# Mutating a nanobody against a DUF4192 domain-containing protein

The surface in question was a mostly helical patch, with a loop near the N-terminus, on a DUF4192 domain-containing protein from Actinomycetes. It offered a mixture of aromatic, aliphatic and charged side chains.

Target sequence, possibly one domain of the protein: MGVYENPSQVPHGLADEALTAALEGTDQALEPSSVLVGLALYDDDRVFVERWCCRVARDSADLWLVATASLCLGHLARRFGYLEPQSVVLVRQLAERPDLDGRVLSALDDVTFFLEEPPDPGGAEARQLVR

Starting nanobody (VHH): QLQLVETGGGLVKPGGSLRLSCVVSGFPVYPLYMAWVRQAPGKELEWVSTINEKRDEIYYEDSVRGRFTISTDNAKNTLYLQMSSLKPEDTAVYYCARDYFFGGGGRGYFDPWGQGTQVTVSS

Folding the sequences together gives this model.
């Protein structure tokens, strides 16, 4: 069972408030995982969104929200074709944590496919095949 | 340049069969959760089925279980939905999409989406 409507982007000020409150453990009207997903899918400011994803992934005690932040880094990798190197490292580290769910694996798949060059030299030989 | 293109829809009588195809460009289907989603006239979107071939996971909505089979062909980077024992209530536009719901629990969403292919089940 799931919600089949994608979360909406919110203005940066509201995102700052909601995500800060989530990290501080205070009540907030906006659901923080939905805020992150809406930003990661639709906000054009990669740097803003990436900073929040990394901060949430490092600092949140909420494992659900940590996994969401990793998933969202994968969305940025897909949309922009670039993440900061430390964000790539973070996605890989989170994918190895047994206490996090499959969203961290989906993030790793995205980072691997959209940012990583093929393994050398097997990848080079595969590229020479005629299509 | 991500693209998902559905084909194989059409008009079929109750009890009939159709096979839908979704050719995917720009990302591989094999390691990912891929889904079929449908929208009947005047209705909300309804999840139908999800597959992750690499993780050997397949899921079906209850009303289609036993009648529909989801599969992939990795060599063609293509997702399939084999539909059998079709009923008038299966009439809908069928979309393929990348599924961010399964593997993570909780709230789900799909992105990107295909353009859809119409399936009409009518006498």
């Amino acid at each position: 069972m799931g919600v089949y409507e994608n979360p909406s982007q919110v203005p940066h000020g509201l995102a700052d408030e909601a995500l800060t409150a989530a990290l501080e453990g205070t009540d907030q009207a906006l659901e923080p995982s939905s805020v992150l997903v809406g930003l990661a899918l639709y906000d054009d400011d990669r740097v803003f969104v990436e900073r929040w994803c990394c901060r949430v992934a490092r600092d949140s005690a909420d494992l659900w929200l940590v996994a969401t932040a990793s998933l969202c880094l994968g969305h940025l990798a897909r949309r922009f074709g670039y993440l900061e190197p430390q964000s790539v490292v973070l996605v890989r580290q989170l994918a190895e944590r047994p206490d996090l769910d499959g969203r961290v694996l989906s993030a790793l798949d995205d980072v691997t496919f959209f940012l990583e060059e093929p393994p050398d030299p097997g990848g080079a030989e595969a590229r020479q095949l005629v299509r | 340049q991500l693209q998902l293109v559905e084909t194989g829809g059409g008009l079929v009588k109750p009890g009939g069969s159709l096979r839908l195809s979704c050719v995917v460009s720009g990302f591989p289907v094999y390691p990912l959760y891929m889904a079929w989603v449908r929208q009947a006239p005047g209705k909300e979107l309804e999840w139908v089925s999800t597959i992750n071939e690499k993780r050997d996971e397949i899921y079906y909505e209850d009303s289609v279980r036993g009648r529909f089979t989801i599969s992939t062909d990795n060599a063609k980077n293509t997702l399939y939905l084999q539909m059998s024992s079709l009923k008038p209530e299966d009439t809908a536009v069928y979309y393929c999409a990348r599924d961010y719901f399964f593997g993570g629990g909780g709230r789900g969403y799909f992105d990107p989406w295909g353009q859809g292919t119409q399936v009409t089940v009518s006498s």

All structures and binding effects described here were computed, and none was measured. Numbering runs sequentially along each chain and follows no antibody scheme. A script chose the mutations and applied them to the best design so far.

## Mutant 1: Y109I

Isoleucine replaced Tyr109 in the binder's CDR3. The starting design had no reliable pose, so the tyrosine's contacts were unknown. The mutant ranked about the same. It could not be placed reliably either, and the starting design was kept.

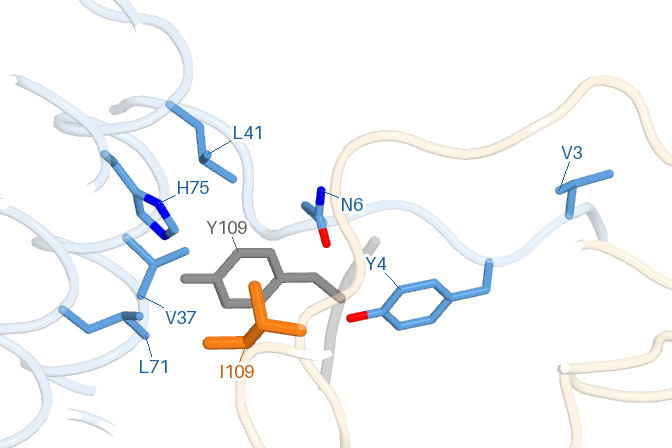
Y109I near target Val37, Leu41 and His75, with the old side chain in gray, the new one in orange and target residues in blue. Here and below, any dashes link polar atoms that lie close in one sampled model; the text goes by what most predictions agree on, which may be fewer bonds.

## Mutant 2: Y100F, F110L and D111N

Three CDR3 residues, none with known contacts, changed together. The mutant ranked better and became the best design so far.

A defined pose emerged. Phe100 lay against target Leu71 and His75, and Asn111 against target Leu41. Leu110 touched target Tyr4 and made a backbone hydrogen bond to target Asn6. Shedding a hydroxyl and a charge may have suited this leucine-bearing surface, but no single mutation could be credited.

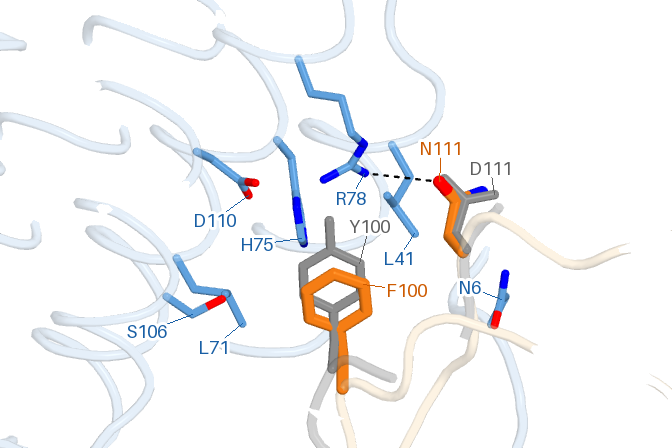
Y100F and D111N with target Leu41, Leu71 and His75.

## Mutant 3: R98N

Asparagine replaced CDR3 Arg98, which formed a salt bridge with target Asp110 but also sat near the like charge of target Arg78. The mutation was predicted to be very harmful and was dropped. The pose became uncertain, suggesting that the salt bridge outweighed any repulsion.

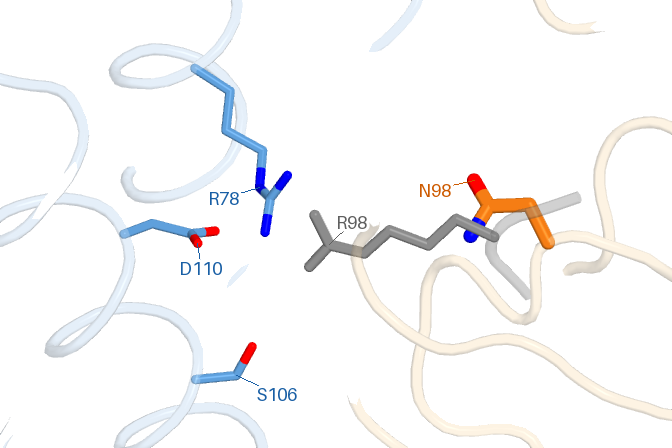
R98N with target Arg78, Ser106 and Asp110.

## Mutant 4: R107N

CDR3 Arg107, which rested against target Glu31, became asparagine. This mutant ranked worse and was set aside. It had no dependable pose, and a short, neutral side chain may have been a poorer neighbor for the glutamate.

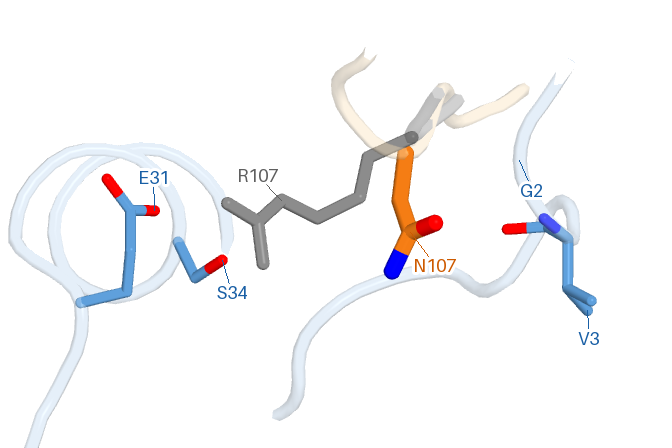
R107N with target Glu31 and Ser34.

## Mutant 5: R98H

Histidine took the place of binder Arg98, the partner of target Asp110. By the model, the mutant was far less likely to bind, so arginine stayed. No clear pose remained. Histidine is shorter and mostly uncharged at neutral pH, so it probably could not sustain the salt bridge.

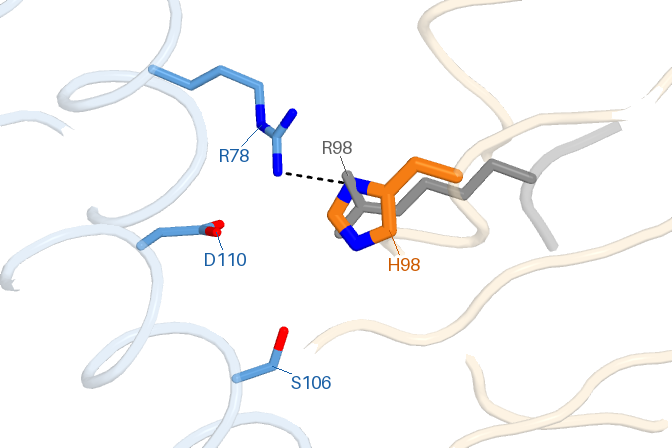
R98H with target Arg78, Ser106 and Asp110.

## Mutant 6: P28Y

Pro28 in CDR1, which lay against target Phe113, was changed to tyrosine. The mutation was expected to hurt badly and was discarded. The binder's placement became unreliable. Proline may have held the loop in shape, or the larger ring may not have fitted.

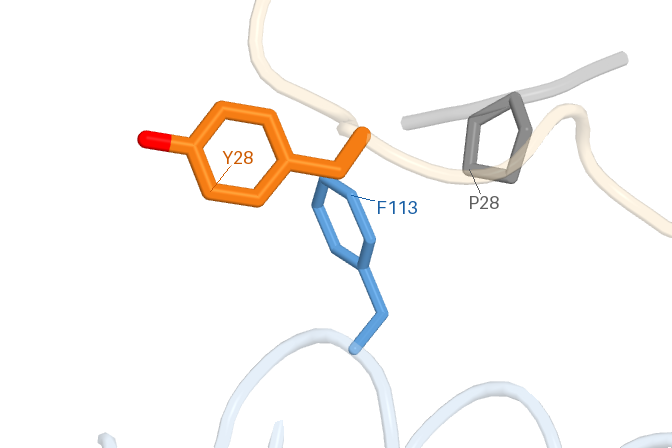
P28Y laid onto the earlier design's pose, beside target Phe113.

## Mutant 7: R55E

This mutation reversed the charge of CDR2 Arg55, which only grazed target Leu105. The mutant ranked far worse and was not kept. It lost its defined pose, a result that so marginal a contact did not explain.

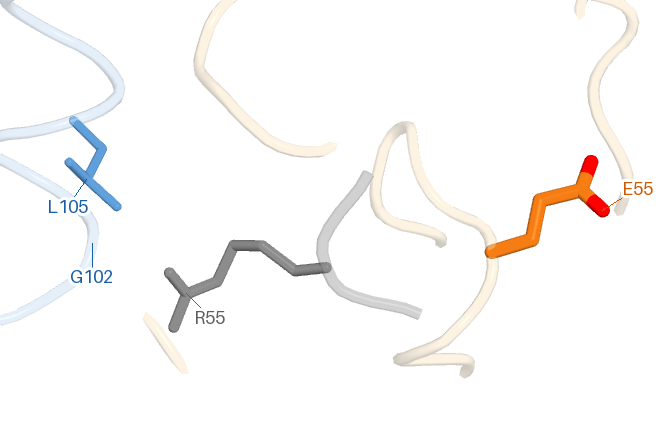
R55E laid onto the earlier design's pose, with target Gly102 and Leu105.

## Mutant 8: Y109S

Serine replaced binder Tyr109, which now contacted target Asn6, Val37, Leu41 and His75 and hydrogen-bonded to that histidine. The change was predicted to be very harmful, and tyrosine was retained.

The model no longer settled on a pose, plausibly because serine could not fill the ring's space. Isoleucine had seemed harmless here, but in a design with no established interface to lose.

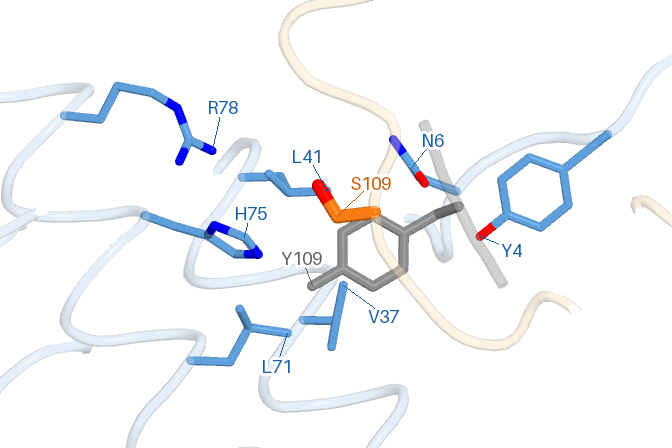
Y109S with target Asn6, Val37, Leu41 and His75.

## Mutant 9: R98W

Binder Arg98, still paired with target Asp110, became tryptophan. The mutant ranked far worse and was dropped. Its pose was unresolved. Small polar and large aromatic replacements had now fared alike, pointing to a need for arginine's charge and reach.

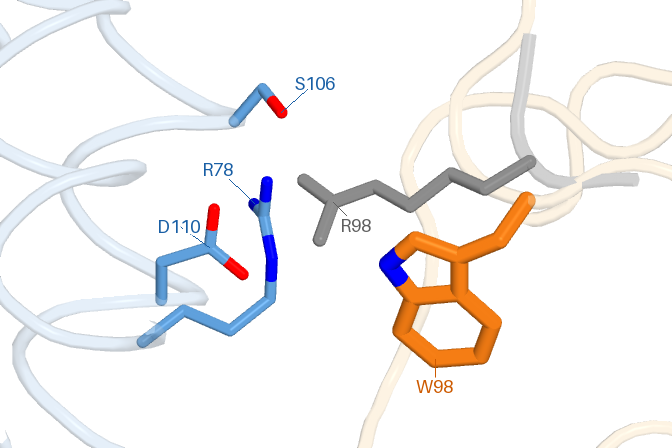
R98W laid onto the earlier design's pose, with target Arg78 and Asp110.

## Mutant 10: P31R

Arginine replaced CDR1 Pro31, which just brushed target Asp109. The modelled interaction got much stronger, and this became the best design so far.

Arg31 formed a salt bridge with target Asp109, and the pose shifted. Binder Phe27 gained contact with target Phe113 and Phe114, and binder Glu44 with target Val3. Binder Leu2 left target Arg78, binder Trp47 left target Tyr4, and binder Arg98 was no longer close to target Arg78. Both the new charge pair and the rearrangement probably contributed.

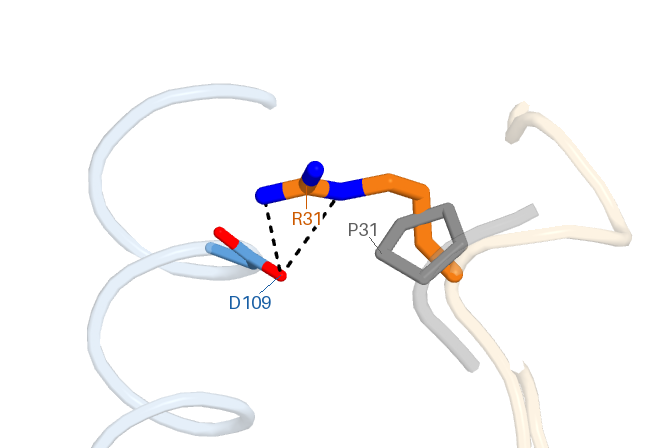
P31R beside target Asp109.

## Mutant 11: F100I

Binder Phe100, seated against target Leu71 and His75, became isoleucine. The model judged this mutant far less likely to bind, and it was rejected. No trustworthy pose was found. Hydrophobicity alone was apparently insufficient, perhaps because a branched side chain could not match the flat ring's reach.

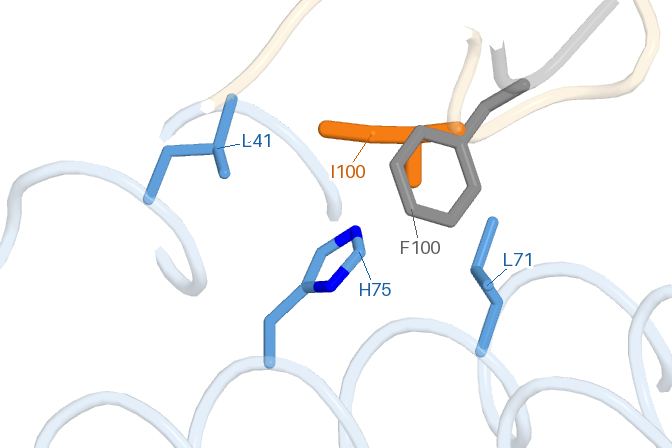
F100I with target Leu41, Leu71 and His75.

## Mutant 12: R31N, R98N and F102Q

Three binder residues became neutral amides. Arg31 had paired with target Asp109, Arg98 had bonded to target Asp110 and Ser106, and Phe102 had contacted target Leu71, Arg103 and Ser106. The combination was expected to hurt greatly and was not carried forward.

The pose became undefined. R98N alone had been very harmful in an earlier design, so the cost of the other two mutations remained unknown.

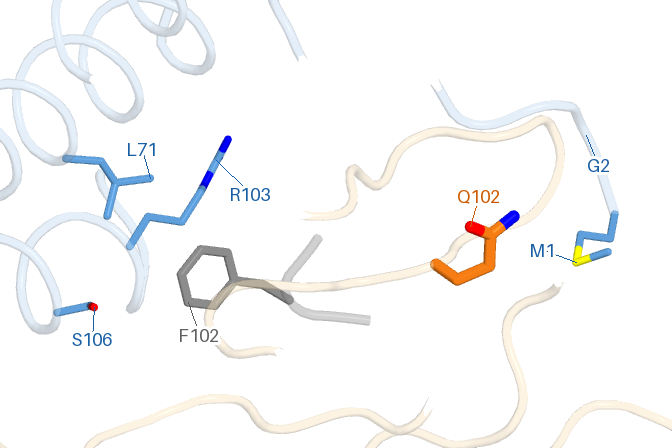
F102Q laid onto the earlier design's pose, with target Leu71, Arg103 and Ser106.

## Mutant 13: R98Y, R107L and G108L

All three mutations fell in CDR3. Arg98 had engaged target Asp110 and Ser106, while Gly108 had skimmed target Tyr4. Arg107 had made a salt bridge to target Glu31, a hydrogen bond to target Ser33 and a contact with target Trp64. The mutant ranked far worse and was discarded.

It could not be placed with confidence. Losing two salt bridges was a plausible cause, although the mutations' effects could not be separated.

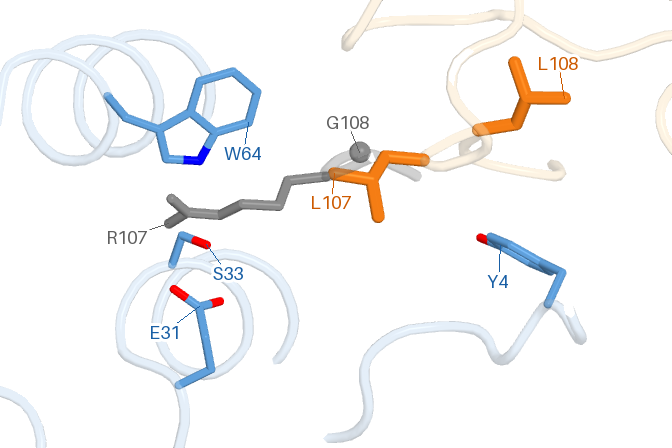
R107L and G108L laid onto the earlier design's pose, with target Tyr4, Glu31 and Trp64.

## Mutant 14: R107E

Glutamate replaced binder Arg107, which touched target Glu31, Ser33 and Trp64. The modelled interaction got weaker, so arginine remained.

Glu107 kept the contact with target Trp64 but lost both polar bonds, while binder Leu110 gained a backbone hydrogen bond to target Asn6. An acid probably made a poor partner for target Glu31.

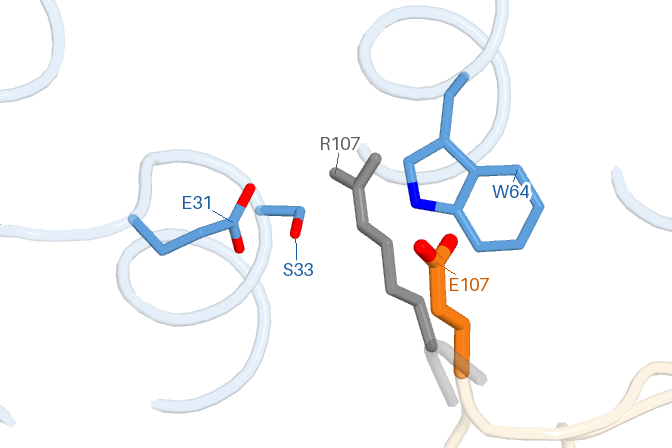
R107E with target Glu31, Ser33 and Trp64.

## Mutant 15: F27K

Lysine replaced CDR1 Phe27, which lay against target Asp109, Phe113 and Phe114. The mutation was predicted to be very helpful, and the mutant became the best design so far.

Lys27 kept contact with both target phenylalanines and formed salt bridges with target Asp109 and Asp110. Its hydrocarbon stem and charged tip seemed well matched to aromatic rings lying beside acids. Elsewhere, binder Arg31 reached target Phe113 and binder Trp113 hydrogen-bonded to target Asn6, while binder Arg98 lost its bond to target Ser106.

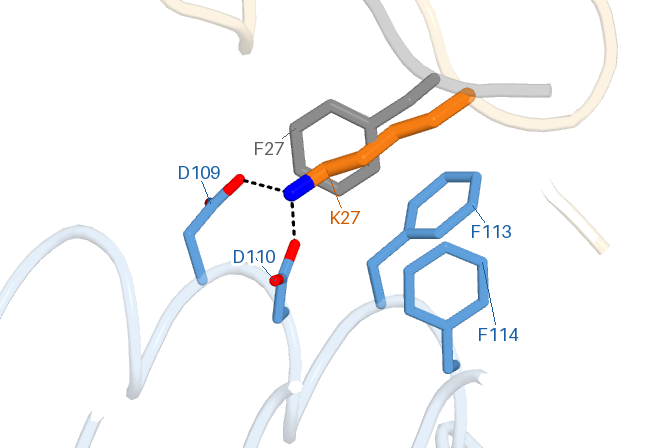
F27K with target Asp109, Asp110, Phe113 and Phe114.

## Mutant 16: R31V, F100Y and N111D

These mutations spanned CDR1 and CDR3. Arg31 had engaged target Asp109 and Phe113, Phe100 had touched target Leu71 and His75, and Asn111 had met target Leu41. The mutant ranked far worse and was set aside.

Val31 scarcely reached target Asp109. Tyr100 and Asp111 kept their predecessors' contacts, and Asp111 added a salt bridge to target Arg78. Target Asn6 gained a backbone hydrogen bond with binder Leu110 but lost its bond with binder Trp113, and binder Tyr109 left target Pro7. The lost salt bridge at binder position 31 may have mattered, as may the added polarity at 100 and 111, but none was isolated.

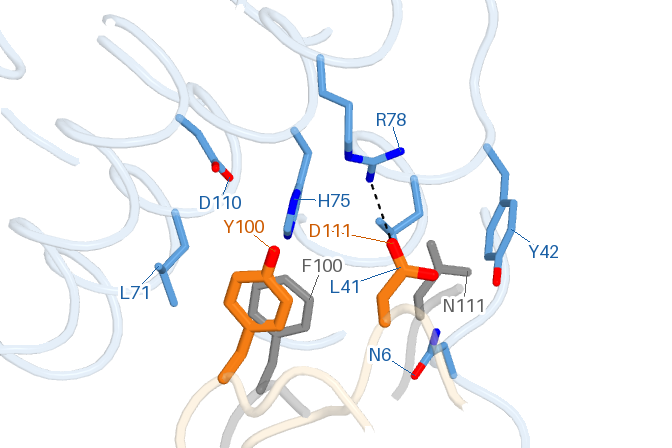
F100Y and N111D with target Leu41, Leu71, His75 and Arg78.

## Mutant 17: R107Y

Tyrosine replaced binder Arg107, whose only contact in the current pose was target Trp64. By the model, the mutant was less likely to bind, and it was not kept.

Tyr107 touched target Ser33, Ser34 and Trp64, while binder Trp113 lost its hydrogen bond to target Asn6. Broader packing brought no benefit, possibly because positive charge was useful in the region of target Glu31 even without a direct salt bridge.

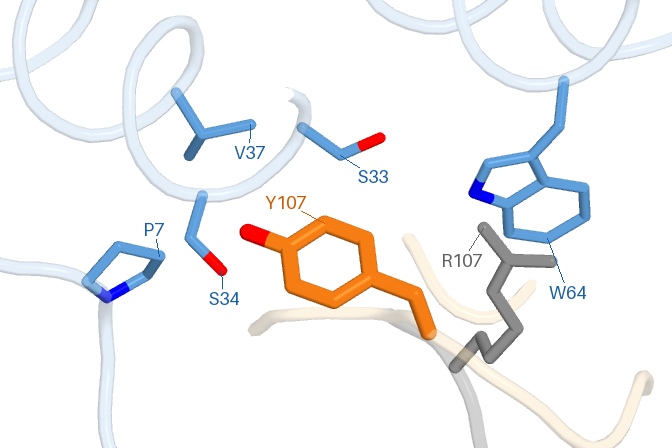
R107Y with target Ser33, Ser34 and Trp64.

## The final design and what the predictions favor

Mutant 15 was the best overall and ranked far better than the start. It carried F27K, P31R, Y100F, F110L and D111N, and its interface was predicted with confidence.

Final sequence: QLQLVETGGGLVKPGGSLRLSCVVSGKPVYRLYMAWVRQAPGKELEWVSTINEKRDEIYYEDSVRGRFTISTDNAKNTLYLQMSSLKPEDTAVYYCARDFFFGGGGRGYLNPWGQGTQVTVSS

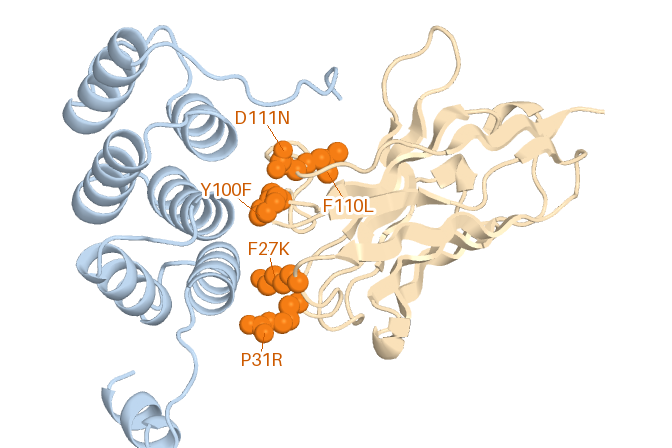
The whole final complex, with the target in pale blue, the binder in pale orange and side chains that differ from the start as orange spheres.

The predictions favored long, positive side chains facing target Asp109 and Asp110, supplied by binder Lys27, Arg31 and Arg98. The first two also lay against target Phe113, as did binder Pro28.

On the patch formed by target Val37, Leu41, Leu71 and His75, they favored the aromatic rings of binder Phe100 and Tyr109. Binder Phe102, Leu110 and neutral Asn111 extended the interface, although none was tested alone. Arginine was preferred at binder position 107 and, for unclear reasons, over glutamate at 55.

The changes to avoid, by the model, were removing or reversing those positive charges, swapping the rings at 100 and 109 for smaller side chains, and putting a bulky ring at 28. Extra contacts did not by themselves make a design rank better. The largest predicted gains came from placing positive charge within reach of the target's paired aspartates.